Substitutions in a minibinder against thioredoxin

The target is a thioredoxin from Zetaproteobacteria: MSESPQVYPCLQCGVLNRIPAGVSMGSIRCGRCKKDVFPAHAVAITDANFTDRIMHSPLPVLVDFWAAWCGPCRMVAPVLEKLAQQFHGQLLVAKVDVDANPQLSSRFQIRSIPTMMFFRNGKTVDTMHGALPEAELRNYCLRMLQQS

The starting design is a 69-residue minibinder: MHPLLEEGMRIFREIFEIAVKRGDYELELLVQEARKIYYEVLVEKEGVSEEEVEEEVRRDREFKKRVAQ

The binder's second helix lies across target Gly71, Pro72 and Met75 and the loop containing Arg111, Ser112 and Ile113. Its third helix runs from target Arg111 to Trp69, Val98 and Asp99, while its first helix also touches Trp69. All structures and binding outcomes here come from computation, and none has been measured. Each candidate carries substitutions in the binder and is compared with the incumbent, the best design so far.

1. Val57→Asp/Arg61→Trp. Val57 grazes target Ile110 and Arg111; Arg61 packs against target Trp69 and Val98 and hydrogen-bonds to Ser105 and the Ile110 backbone. The pair is predicted to weaken binding. Asp57 forms a salt bridge with target Arg111, and Trp61 gains contacts with target Ile113 and Asp99. However, binder Lys36, Glu50 and Val53 all lose Arg111, suggesting that the new bridge displaces better interactions.

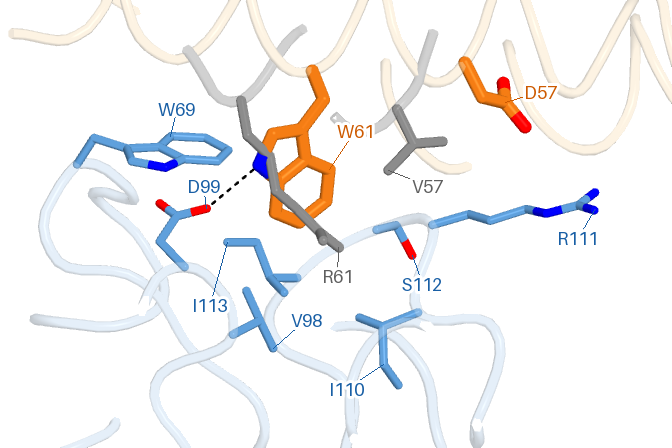
Arg61→Trp/Val57→Asp near target Trp69, Val98 and Arg111, with old side chains gray, new ones orange and target residues blue. Only one of the repeated predictions is pictured each time, with dashes for its possible hydrogen bonds; the description keeps to bonds found in a majority of the models.

2. Lys36→Ala/Lys65→Arg. Lys36 rests against target Arg111, and Lys65 against target Trp69 and Asp99. A large loss is predicted, with no reliable binding pose. Alanine may be too short to cover Arg111, although the two effects cannot be separated here.

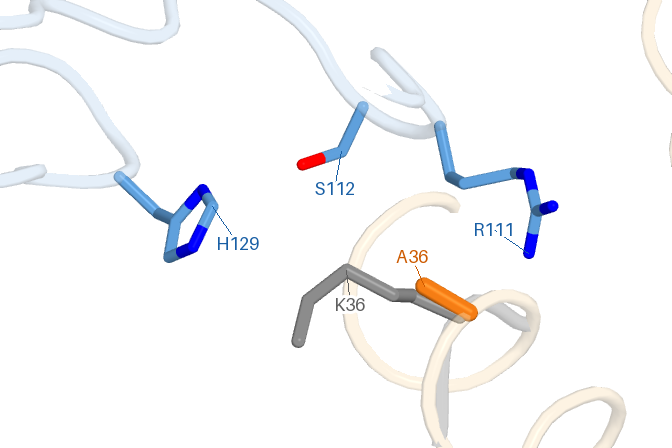
Lys36→Ala, overlaid on the incumbent's pose, near target Arg111, Ser112 and His129.

3. Glu28→Ala/Leu29→Arg. Both original residues touch target Pro72, and Glu28 hydrogen-bonds to the target's Gly71 backbone. The candidate is computed to be highly unfavorable, and its placement is uncertain. Alanine cannot supply that side-chain bond, and arginine may fit poorly beside the proline.

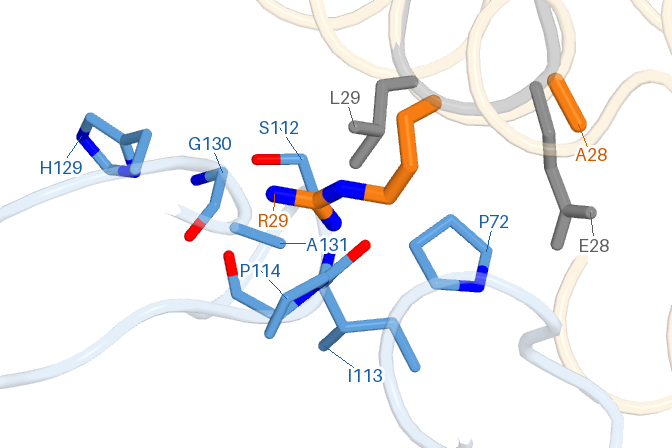
Leu29→Arg/Glu28→Ala, overlaid on the incumbent's pose, near target Pro72, Gly130 and Ala131.

4. Glu50→Arg/Glu54→Arg. Both glutamates form salt bridges with target Arg111. Reversing their charges is predicted to diminish binding sharply, and no dependable pose emerges. Repulsion from Arg111 is the likely cause.

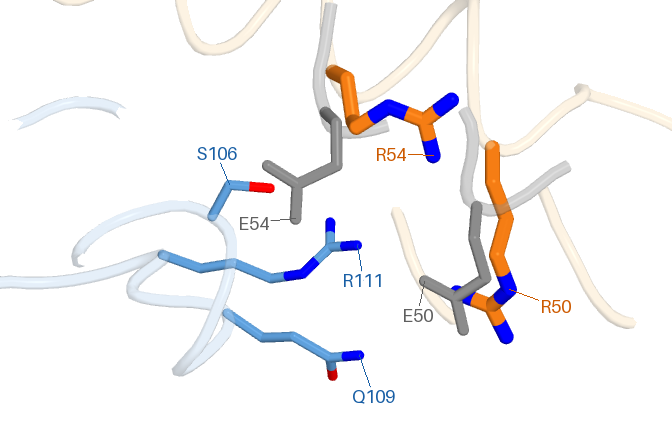
Glu50→Arg/Glu54→Arg near target Ser106, Gln109 and Arg111.

5. Glu33→Asn/Glu50→Val. Glu33 only brushes target Ser112 and His129, whereas Glu50 pairs with target Arg111. The result is a predicted loss. Asn33 has no stable contact, and Val50 skims target Gln109 and Arg111. Binder Val57 takes up packing against Arg111 as Lys36 loses it. A nonpolar valine may suit these polar neighbors poorly.

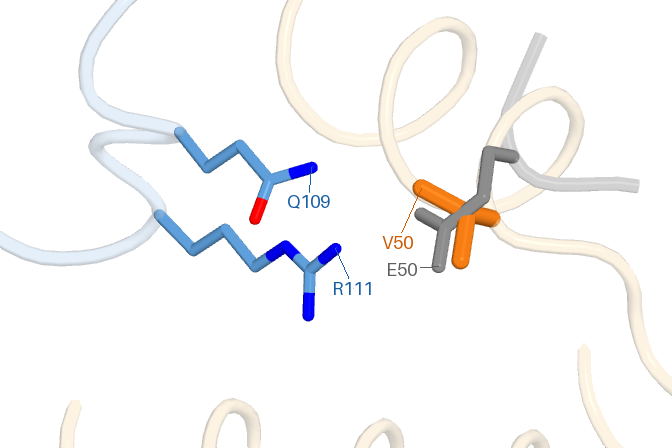
Glu50→Val near target Gln109 and Arg111.

6. Tyr25→Trp/Glu33→Asp. Tyr25 covers target Gly71, Pro72 and Met75, while Glu33 sits at the edge of the interface. The substitutions are predicted to be tolerated, with no clear gain. Trp25 covers the same residues and Asp33 makes no lasting contact, so the larger ring seems to add little.

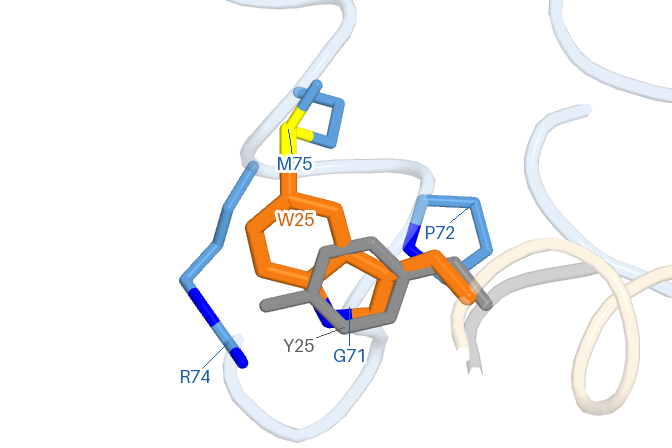
Tyr25→Trp near target Gly71, Pro72 and Met75.

7. Lys36→Glu/Glu50→Ser. Both original residues meet target Arg111, the lysine by packing and the glutamate by a salt bridge. Predicted binding is essentially unchanged. Glu36 still packs there and binder Val57 joins it, while Ser50 hardly reaches it and binder Phe16 loses target Trp69. The bridge from position 50 appears dispensable here, perhaps because Glu36 keeps a negative charge nearby.

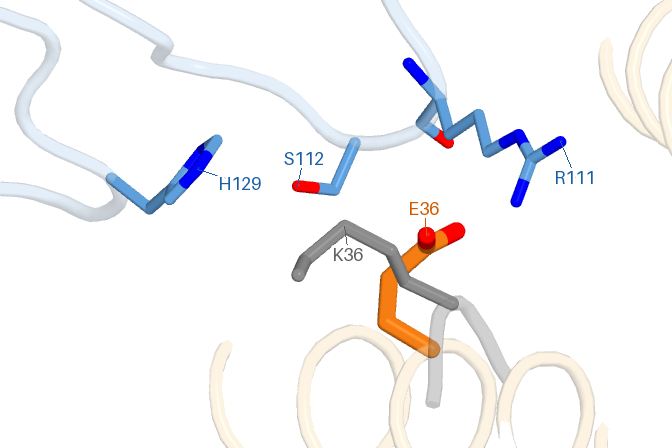
Lys36→Glu near target Arg111, Ser112 and His129.

8. Glu33→Asn/Lys65→Arg. Glu33 lightly touches target Ser112 and His129; Lys65 lies against target Trp69 and Asp99. The pair is predicted to strengthen binding and becomes the incumbent. Arg65 keeps both contacts and adds a salt bridge to Asp99, and binder Val57 packs against target Arg111. Since Asn33 makes no steady contact, the bridge is a plausible, though not isolated, source of the gain.

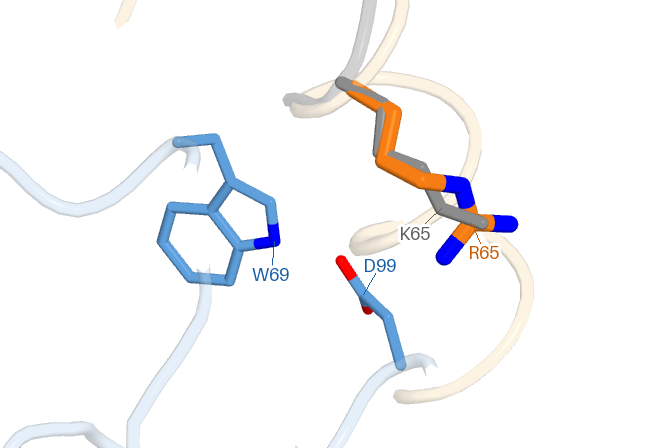
Lys65→Arg near target Trp69 and Asp99.

9. Arg61→Phe/Lys64→Met. Both original residues pack against target Trp69; Arg61 also touches target Val98 and hydrogen-bonds to Ser105 and Ile110. The candidate is computed to be favorable and takes over as incumbent. Phe61 gives up those bonds but contacts target Trp69, Val98, Arg111 and Ser112, while Met64 stays on Trp69. Binder Glu50 gains a hydrogen bond to target Gln109, although Glu54 loses its salt bridge and Arg65 its packing on target Asp99. Uncharged side chains probably suit this hydrophobic patch better.

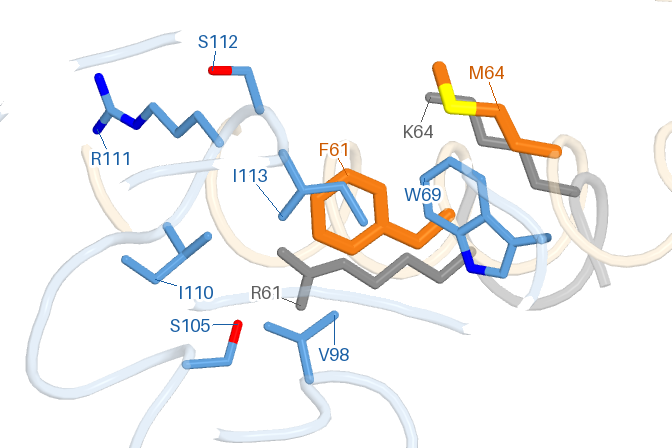
Arg61→Phe/Lys64→Met near target Trp69, Val98, Arg111 and Ser112.

10. Glu28→Gly/Met64→Ile. Glu28 holds the target's Gly71 backbone and touches Pro72; Met64 rests on target Trp69. The pair is predicted to be severely damaging, leaving no trustworthy pose. Glycine removes the hydrogen-bonding side chain and may loosen the helix, while branched isoleucine may fit less well than methionine.

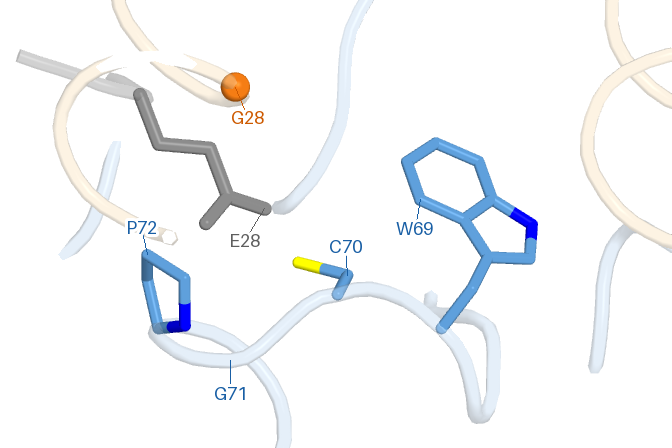
Glu28→Gly near target Trp69, Gly71 and Pro72.

11. Arg35→Met/Lys36→Phe. In the incumbent, Arg35 hydrogen-bonds to the target's Arg111 backbone, and Lys36 spans target Arg111, Ser112 and His129. Predicted binding weakens greatly. Met35 has no stable contact, Phe36 retains only His129, and binder Gln32 stops packing against Ser112. This loop apparently prefers long, polar partners.

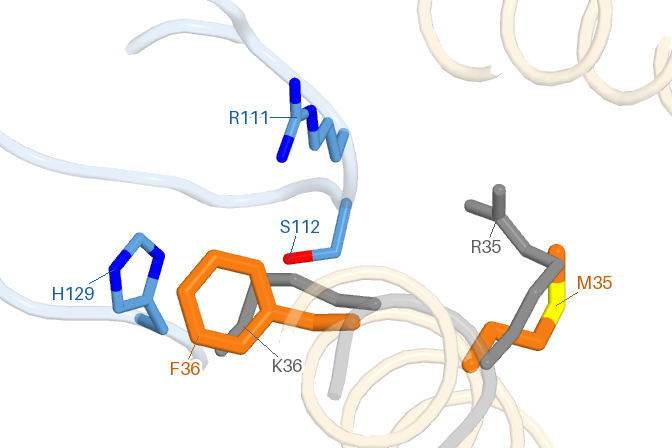
Lys36→Phe/Arg35→Met near target Arg111, Ser112 and His129.

12. Leu29→Ile/Met64→Leu. Leu29 packs against target Pro72, and Met64 against target Trp69. The outcome is a large predicted loss. Both replacements keep their partners, although binder Lys36 loses its packing on target Arg111 and Glu50 its bond to target Gln109. These modest shifts do not readily explain so large an effect.

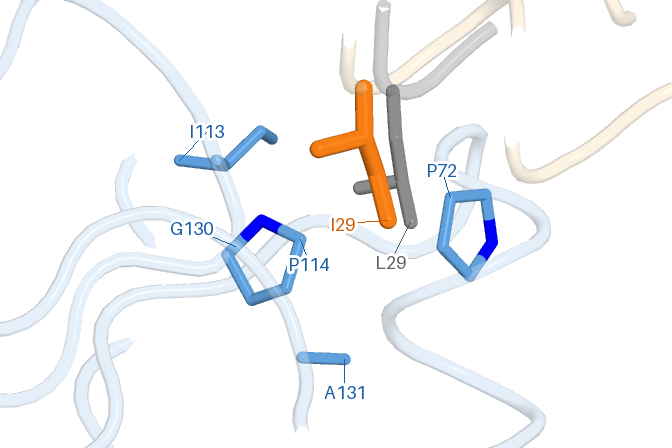
Leu29→Ile near target Pro72, Gly130 and Ala131.

13. Leu29→Asp/Glu40→Asp. Leu29 sits on target Pro72, while Glu40 only grazes target Arg111. The pair is predicted to boost binding and becomes the incumbent. Asp29 keeps Pro72, adds target Gly130 and hydrogen-bonds to the Ala131 backbone; Asp40 forms a salt bridge with Arg111. Binder Phe61 gains target Ile113, while Tyr25 loses Pro72. The short carboxylates seem well placed for these polar partners, and either could account for the gain.

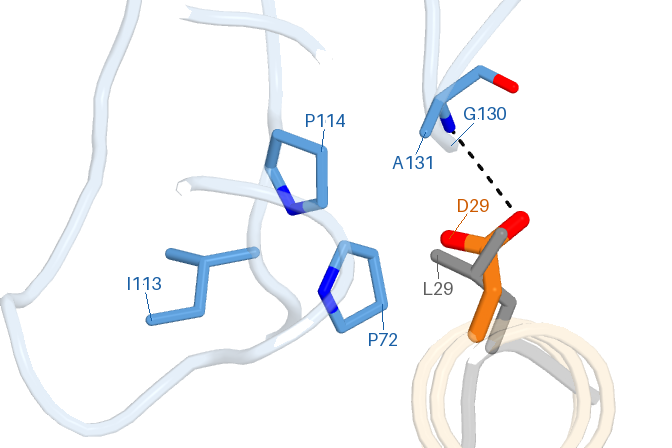
Leu29→Asp near target Pro72, Gly130 and Ala131.

14. Tyr39→Glu/Glu54→Arg. Tyr39 lightly touches target Arg111, and Glu54 now packs against target Ser106 and hydrogen-bonds to it. This candidate is computed to be strongly unfavorable. Glu39 remains peripheral, and Arg54 merely brushes target Ser106 and Gln109. Binder Glu50 loses its bond to Gln109 and Phe61 loses target Ile113, though Tyr25 regains target Pro72. The lost hydrogen bonds and a positive charge near Arg111 may both contribute.

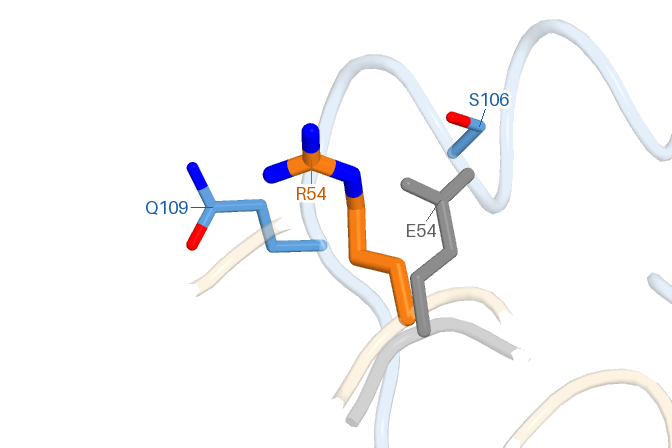
Glu54→Arg near target Ser106 and Gln109.

15. Glu28→Gln/Asn33→Ala. Glu28 bonds to the target's Gly71 backbone and touches Pro72; Asn33 skims target Ser112, His129 and Gly130. Binding is predicted to diminish steeply. Gln28 keeps Pro72 but loses the hydrogen bond, and Ala33 makes no steady contact. Because glutamine preserves size, the carboxylate itself probably matters, though the alanine may share responsibility.

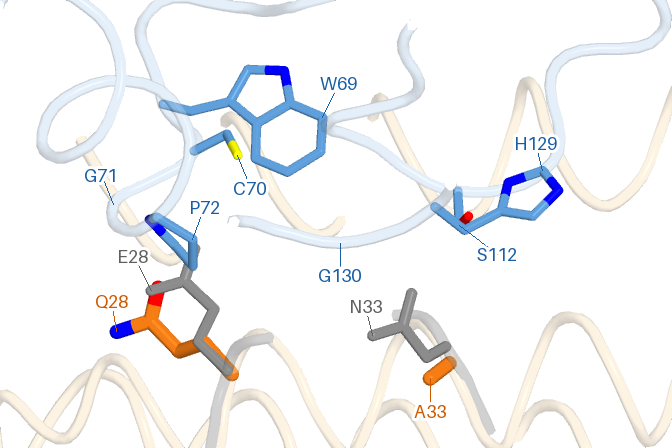
Glu28→Gln/Asn33→Ala near target Gly71, Pro72, Ser112 and His129.

16. Gln32→Thr/Glu54→Ile. Gln32 packs against target Ser112 and Ile113 and hydrogen-bonds to the Ile113 backbone; Glu54 bonds to target Ser106. The pair is predicted to be very damaging. Thr32 scarcely reaches its partners, and Ile54 has no stable contact. Binder Phe16 also loses target Trp69, and Glu50 its bond to target Gln109. Threonine is probably too short to replace glutamine, and isoleucine's side chain cannot hydrogen-bond.

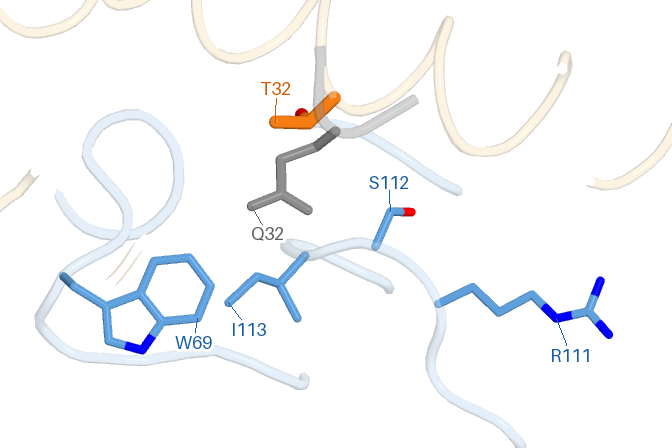
Gln32→Thr near target Arg111, Ser112 and Ile113.

17. Phe16→Val/Gln32→Lys. Phe16 touches target Trp69, and Gln32 grips the target's Ile113 backbone. A major loss is predicted, with no credible pose. Lysine can donate hydrogen bonds but cannot accept them as glutamine does, and the smaller valine may disturb packing against Trp69 or within the binder.

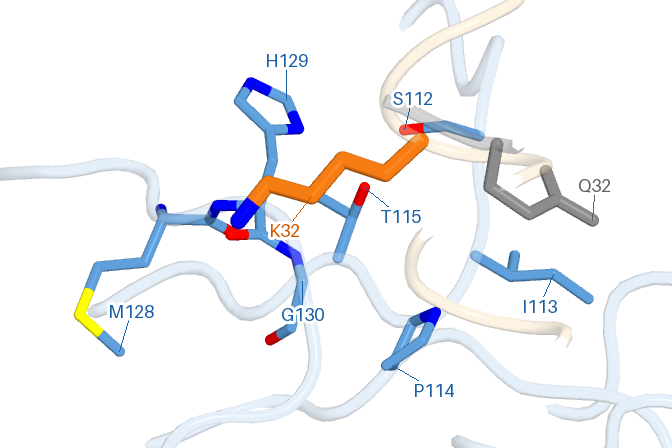
Gln32→Lys, overlaid on the incumbent's pose, near target Ser112, Ile113 and Pro114.

The best design overall is candidate 13: MHPLLEEGMRIFREIFEIAVKRGDYELEDLVQNARKIYYDVLVEKEGVSEEEVEEEVRRDFEFMRRVAQ

It carries Leu29→Asp/Glu33→Asn/Glu40→Asp/Arg61→Phe/Lys64→Met/Lys65→Arg. Its interface is modelled with confidence, and it is predicted to bind far more strongly than the starting design.

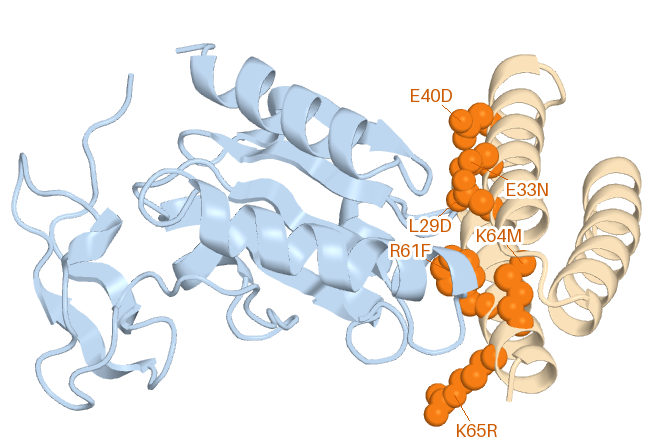
The final complex, with the target pale blue, the binder pale orange and side chains that differ from the start as orange spheres.

Because substitutions come in pairs, preferences at single positions remain inferences. On the second helix, the predictions favor polar side chains that reach the target's backbone: Glu28 to Gly71, Asp29 to Ala131, Gln32 to Ile113 and Arg35 to Arg111. Target Trp69 is best served by hydrophobic packing from binder Phe16, Phe61 and Met64, with Arg65 and Ala68 alongside. Target Arg111 suits acidic partners at binder positions 40 and 50, with packing from Val53, Val57 and a long polar residue at 36. Binder Glu54 adds a hydrogen bond to target Ser106, and position 25 accepts tyrosine or tryptophan over target Met75.

The predictions argue against replacing binder Glu28 or Gln32, placing arginine at 50 or 54, using alanine or phenylalanine at 36, or putting branched side chains at 64. They favor a new salt bridge chiefly when the surrounding contacts survive it.